Mutations in an antibody Fv directed at an archaeal PUA domain protein

The target, a PUA domain protein from Archaea: MRVVVADEAVPFVRDGRSAFAKHVVAVDDAIRPFDEVLIVDRFDNLIGTGKALLSACEITSFMRGVAVDVRSGTGGN

The starting Fv, with each chain numbered sequentially: VH: QVQLVESGGGVVQPGRSLRLSCAASGFTLSSYDMHWVRQTPDRGLEWVAIILEFGSRKFYADSVKGRFTISRDNYKNTLYLQMNSLRAEDTAVYFCARDDQDDGDYFDIDYWGQGTLVTVSS VL: DIQMTQSPSTLSASVGDRVTITCRASQSTGDDLAWYQQKPGKAPKLLIYKASTLQTGVPSRFSGSGSGTEFTLTISGLQPDDFVTYYCLQDYIYLTFGQGTKVEIK

Folding the sequences together gives this model.
């Protein structure tokens, strides 16, 4: 299951920082809290992995909050 | 210098539409949460809408939901408020405002334009 | 939506007084409550965020307290520049201002 972040957030996620809900541009509808997710850019390139802290509905609805607690970023490659 | 300049206000009849513009300079508008807030002498401040940084997520006060649309043009560095189905109670001075905080434990709306007056009357 | 009820609407006081302004929320906002000051013809200015945290550059005579549904702004030792209007703002679910409190010289 995947979480797509805005281009501007990609470097932060690659560096291992958590992804905020407001920076998510697309998300798989089936995501639930505590699911393991892949974090990707708009080209479907893997930029990190982590644990969802919000459901897909919450991620798309919240003005604030952490969407994914990033376990590992891919770095600068 | 950071600057916000609203325009597009005027006198309109109920049921008509009006589009407000907010020209931003000195910063990249899409990198900040941006608000519309309105004010009247008798009701004070009323938050109207927000468009979030980077993406295009939008949120509205219940009083304007379905009638108003916030948007931005990143090329022109300009924020918009499209106001449809205007009512007398929409009469106010409309401010655009920048939320001046990075990672969002609170909102800090401290850069404001001078405002543009919208009057909705028969 | 969350409604904010601010009281009093108008407050008369003298320089040097200690005054308290109250906001009540229709449902809990946790500590997501801010206080703004607005001088006539000027943009609002943030004084306090997260119910009790003083914004940088704001004089220490301003303080905030409360959580959940009831919040207070206290001004200890009113100065001439403090006779202006104050608004609370909840920013938990969307944003809602209180109706405002005008502090007037007695």

All structures and changes in binding described here are computed, not measured.

(1) Predicted affinity following heavy-chain Asp105→Asn turns out essentially unchanged. This CDR-H3 residue hydrogen-bonds to target Arg64 through its backbone both before and after, so its charge appears dispensable in this pose. The starting design remains the parent, the design on which each new mutant is built.

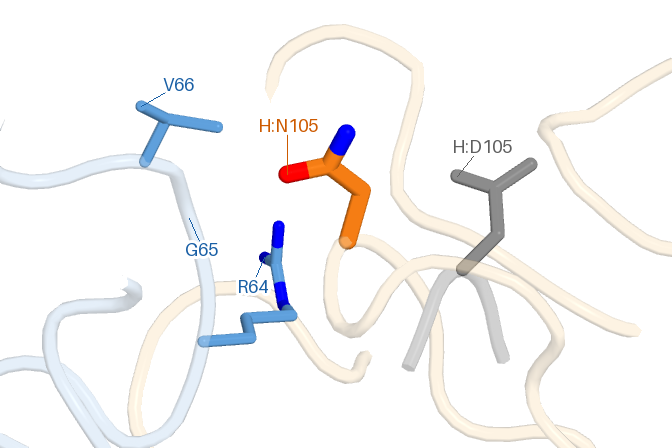
Heavy-chain Asp105→Asn beside target Arg64, Gly65 and Val66, with the old side chain gray, the new one orange and target residues blue. In every panel, a dashed line is a polar contact in that particular model; the text goes by what most predictions agree on, which may be fewer bonds.

(2) Light-chain Tyr92→Glu leaves the modelled interaction with the target much as it was. Both side chains only graze target Arg64 from CDR-L3, and the added carboxylate finds no salt bridge. The parent is retained.

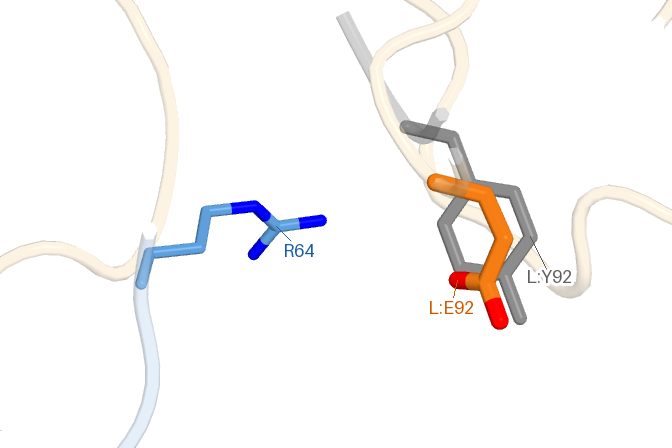
Light-chain Tyr92→Glu near target Arg64.

(3) For heavy-chain Leu52→Met, predicted binding is steady. Methionine, another sizeable hydrophobic residue, lies against target Lys22 and Met63 just as leucine does at this CDR-H2 position. The mutation is not kept.

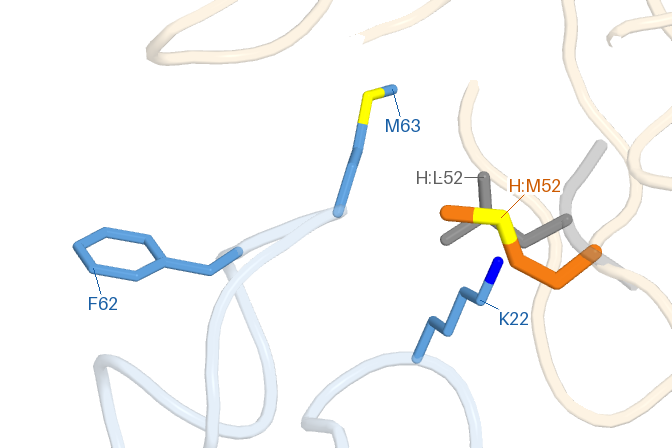
Heavy-chain Leu52→Met with target Lys22, Phe62 and Met63.

(4) Computed affinity following heavy-chain Leu52→Thr turns out much higher. Threonine still meets target Lys22 but no longer reaches Met63. Heavy-chain Asp33 and Asp99 gain salt bridges to target Arg64, and heavy-chain Gly104 forms a backbone-to-backbone hydrogen bond with target Gly65, replacing the Asp105 bond to Arg64. The smaller side chain may let the Fv settle differently. This mutant becomes the parent.

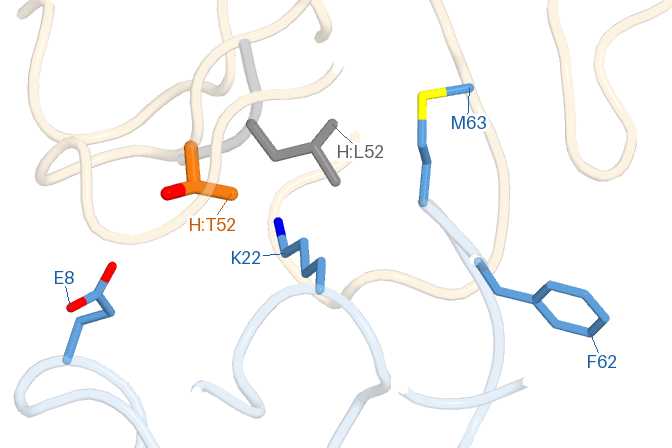
Heavy-chain Leu52→Thr with target Glu8, Lys22, Phe62 and Met63.

(5) Heavy-chain Gly104→Gln weakens the predicted interaction. Glutamine rests against target Phe20 and Lys22, but the bond to Gly65 disappears, as do the salt bridges from heavy-chain Asp33 and Asp99 to Arg64. A side chain here probably obstructs the close approach of the backbones. The parent stands.

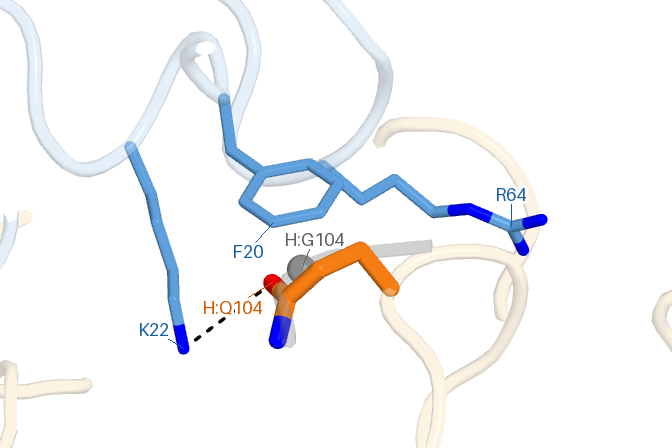
Heavy-chain Gly104→Gln with target Phe20, Lys22 and Arg64.

(6) For heavy-chain Gly104→Asp with light-chain Ile93→Val, modelled binding is lower. Aspartate only brushes target Arg64, and the same Gly65 bond and salt bridges are lost, while the shorter valine largely withdraws from target Phe62. Either mutation could contribute, and neither is kept.

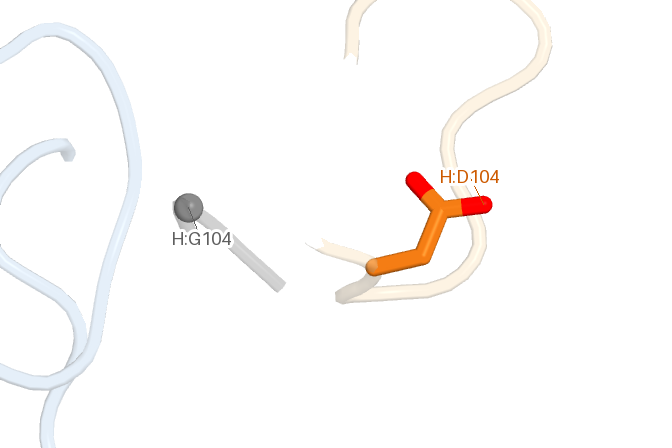
Heavy-chain Gly104→Asp, with the old binder laid onto the new pose and no target residue near enough to draw.

(7) Predicted affinity following light-chain Asp32→Asn turns out higher. In the parent this CDR-L1 aspartate has no consistent target contact, and asparagine merely skims Arg64. The gains seem indirect: heavy-chain Thr52 hydrogen-bonds to target Glu8, while heavy-chain Glu53 and Phe54 settle against target Glu8 and Asp7, respectively. Salt bridges from heavy-chain Asp33 to Arg64 and Glu53 to Lys22 are given up. This mutant is the new parent.

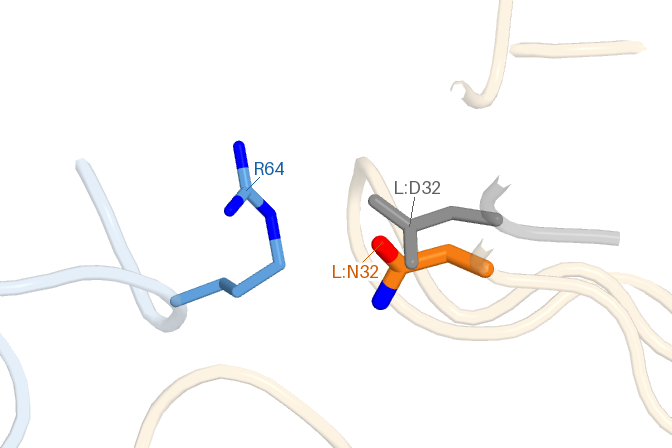
Light-chain Asp32→Asn near target Arg64.

(8) Heavy-chain Gly55→Ala greatly weakens the computed interaction. The glycine backbone hydrogen-bonds to target Glu8, whereas alanine makes no lasting contact, and neighbouring Thr52 loses its own bond to Glu8. The CDR-H2 turn may need a conformation that glycine adopts more readily. The mutation is discarded.

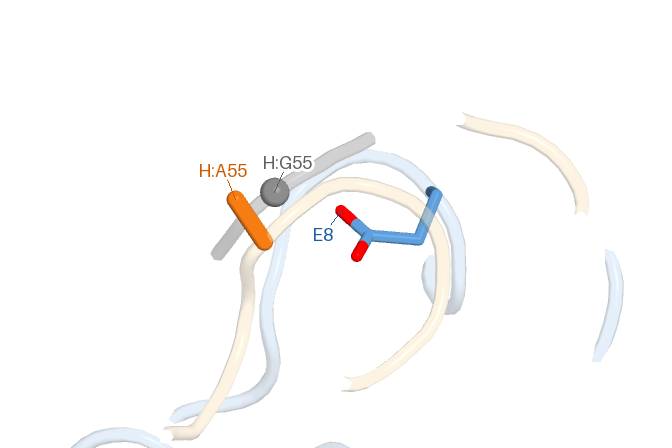
Heavy-chain Gly55→Ala near target Glu8.

(9) For heavy-chain Gly104→Leu, predicted binding is far lower. Leucine reaches target Phe20 at the expense of the Gly65 bond, and heavy-chain Gly55 and Ser56 lose their backbone bonds to target Glu8. Amide, acidic and hydrophobic replacements all break the Gly65 pairing, suggesting that it needs glycine. The parent is unchanged.

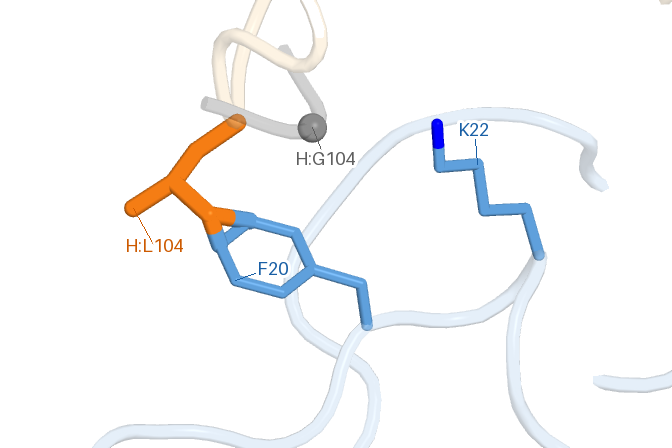
Heavy-chain Gly104→Leu with target Phe20 and Lys22.

(10) Modelled affinity following heavy-chain Glu53→Asp turns out much lower. Glutamate lies against target Glu8 despite their like charges; aspartate instead forms a salt bridge with target Lys22, keeping the hydrogen bond to His23. However, heavy-chain Thr52 and Phe54 lose their bonds to Glu8, so the shorter acid may draw the loop out of position. It is not kept.

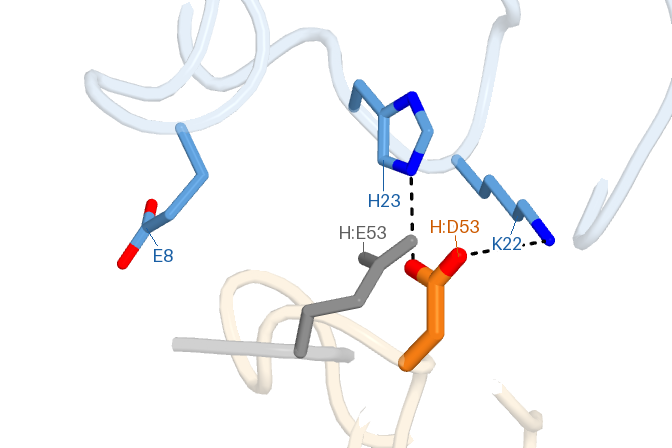
Heavy-chain Glu53→Asp with target Glu8, Lys22 and His23.

(11) Heavy-chain Phe107→Tyr sharply weakens the predicted interaction. The CDR-H3 ring still lies against target Met63 and Arg64, and its new hydroxyl allows a hydrogen bond to the Met63 backbone. Yet heavy-chain Asp105 loses its salt bridge to Arg64, and heavy-chain Phe59 leaves target Lys22. Accommodating the hydroxyl may displace these neighbours. Phenylalanine stays.

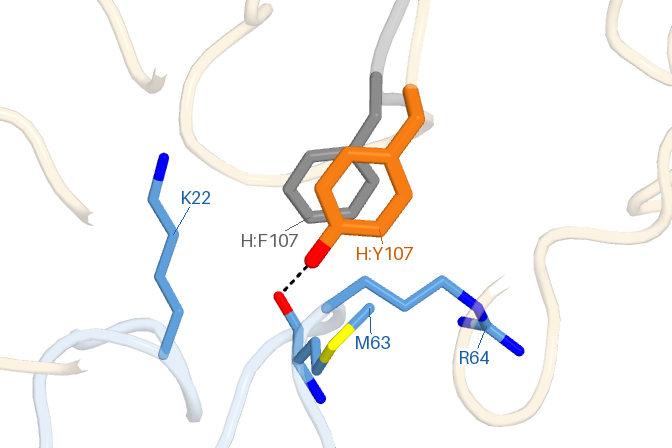
Heavy-chain Phe107→Tyr with target Lys22, Met63 and Arg64.

(12) For light-chain Leu95→Gly, computed binding is far lower. Leucine has only marginal contact with target Met63, too little to explain the result. Heavy-chain Phe107 and Phe59 also lose contact with target Arg64 and Lys22, respectively, suggesting that leucine supports the surrounding site. The parent is retained.

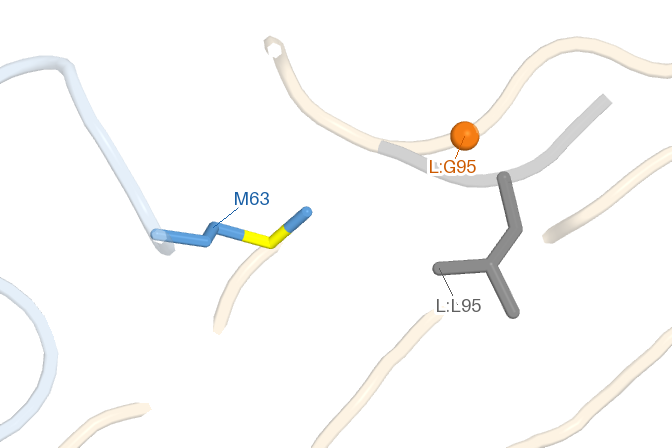
Light-chain Leu95→Gly near target Met63.

(13) Predicted affinity following heavy-chain Phe107→Pro with light-chain Tyr92→His turns out much lower. Proline loses target Met63 and scarcely reaches Arg64. Tyr92, which in this parent lies along Arg64 and hydrogen-bonds to it through backbone and side chain, gives way to a histidine resting on target Phe62. Both mutations strip contacts from Arg64, and their effects cannot be separated. Neither is kept.

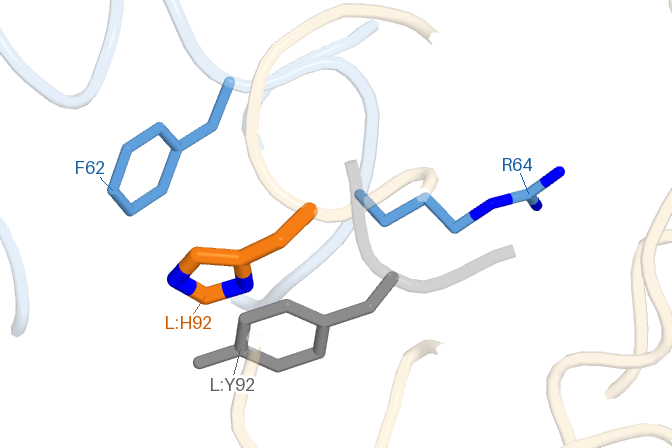
Light-chain Tyr92→His with target Phe62 and Arg64.

(14) Light-chain Tyr94→Leu greatly weakens the modelled interaction. The tyrosine covers target Met63, whereas leucine makes no stable contact, and heavy-chain Gly55 and Ser56 lose their backbone bonds to target Glu8. Hydrophobicity without the ring's reach seems insufficient. The parent stands.

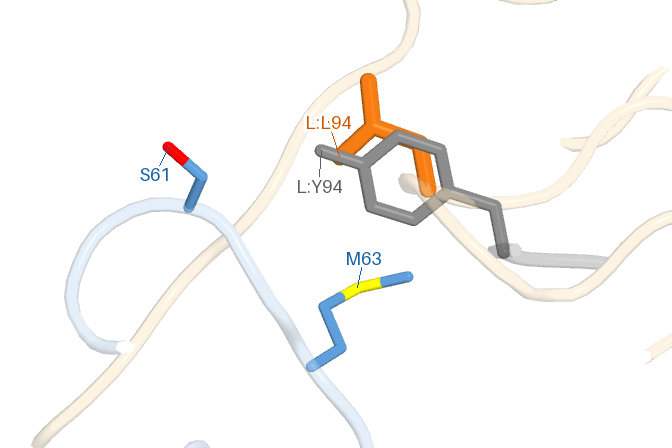
Light-chain Tyr94→Leu with target Ser61 and Met63.

(15) For heavy-chain Asp33→Trp, predicted binding is far lower. The CDR-H1 aspartate forms a salt bridge with target Lys22, which a bulky, neutral indole cannot supply. The mutant cannot be placed reliably on the target, so its contacts are unknown, and it is set aside.

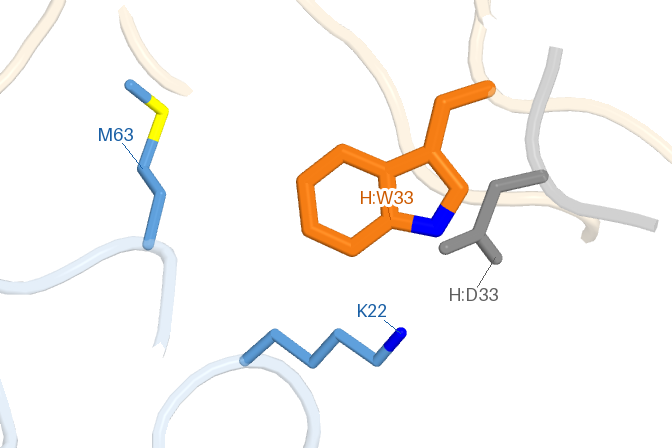
Heavy-chain Asp33→Trp with target Lys22 and Met63.

(16) Computed affinity following heavy-chain Gly104→Leu with light-chain Tyr92→Glu turns out much lower. The pair replaces residues bonded to target Gly65 and Arg64, and yields no trustworthy pose. Leu104 alone is already very unfavorable, and Glu92 was neutral only in a parent where that position scarcely met the target, so its share is unclear. Neither is carried forward.

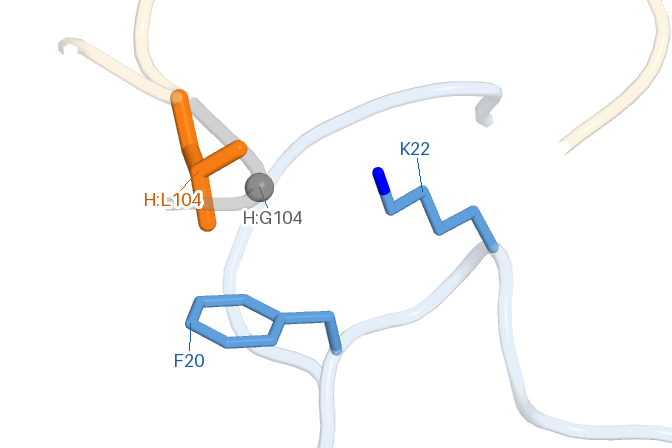
Heavy-chain Gly104→Leu with target Phe20 and Lys22.

(17) Heavy-chain Glu53→Ser with heavy-chain Asp105→Asn strengthens the predicted interaction. Serine gives up the hydrogen bond to target His23 but removes a negative charge beside target Glu8. Asparagine trades the Arg64 salt bridge for light contact with target Phe20, Arg64, Gly65 and Val66. Relief of repulsion is a plausible cause, but neither mutation is tested alone in this parent. The double mutant becomes the parent.

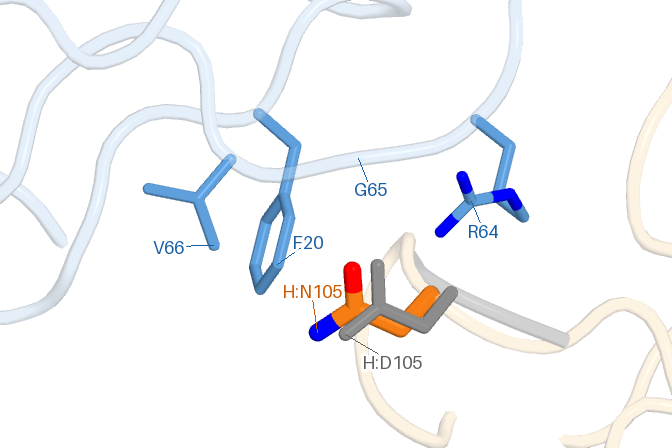
Heavy-chain Asp105→Asn with target Phe20, Arg64, Gly65 and Val66.

(18) For heavy-chain Asp103→Trp with light-chain Asp91→Tyr, modelled binding is far lower. Tryptophan extends the aspartate's contact with target Phe20 to Phe12, Arg17 and His23, while position 91 stays at the fringe of target Arg64. Hydrogen bonds from heavy-chain Gly55 to Glu8, heavy-chain Gly104 to Gly65 and light-chain Tyr92 to Arg64 are lost. Added bulk at either position may unseat the Fv, and the parent is retained.

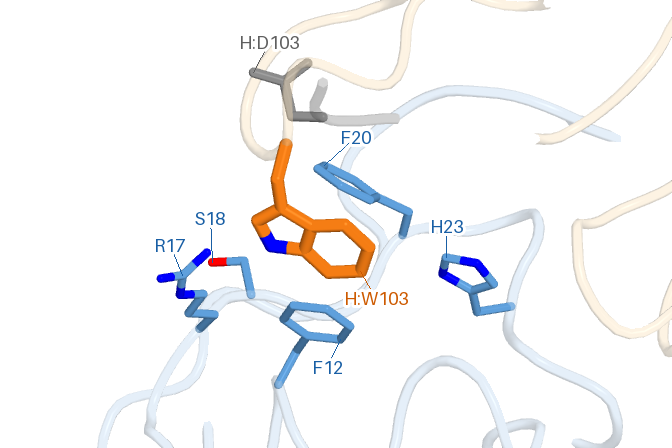
Heavy-chain Asp103→Trp with target Phe12, Arg17, Ser18, Phe20 and His23.

The best design overall is mutant 17, carrying heavy-chain Leu52→Thr, Glu53→Ser and Asp105→Asn and light-chain Asp32→Asn. It has a confidently modelled interface and is predicted to bind far better than the starting Fv.

Its sequence: VH: QVQLVESGGGVVQPGRSLRLSCAASGFTLSSYDMHWVRQTPDRGLEWVAIITSFGSRKFYADSVKGRFTISRDNYKNTLYLQMNSLRAEDTAVYFCARDDQDDGNYFDIDYWGQGTLVTVSS VL: DIQMTQSPSTLSASVGDRVTITCRASQSTGDNLAWYQQKPGKAPKLLIYKASTLQTGVPSRFSGSGSGTEFTLTISGLQPDDFVTYYCLQDYIYLTFGQGTKVEIK

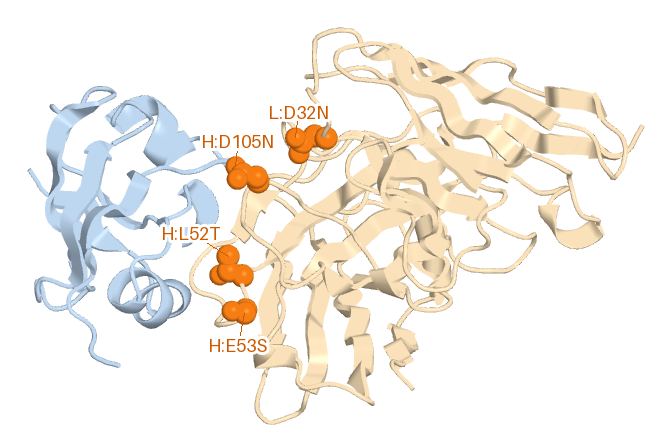
The final complex, with the target pale blue, the binder pale orange and side chains that differ from the start as orange spheres.

Against this target, the predictions favor aromatic cover for the loop bearing Met63 and Arg64. Heavy-chain Trp47, Phe59 and Phe107 and light-chain Tyr94 surround Met63, apparently supported by light-chain Leu95, while Phe107 and light-chain Tyr92 flank Arg64. Target Lys22 is best met by an acid at heavy-chain 33, and target Gly65 by glycine at heavy-chain 104.

Target Glu8 favors a compact, uncharged CDR-H2: threonine at 52, glycine at 55 and serine at 56 hydrogen-bond to it, as does the Phe54 backbone, with serine apparently suitable at 53. Next to these, heavy-chain Arg57 bonds to the backbone of target Ala21, Lys22 and Val24. Neutral amides are accommodated near Arg64, at light-chain 32 and heavy-chain 105.

The predictions argue against replacing either glycine, altering the aromatics at heavy-chain 107 and light-chain 94, or shortening the acid at heavy-chain 53. They also discourage adding bulk toward target Phe20, since new packing there repeatedly comes with loss of the backbone bond to Gly65.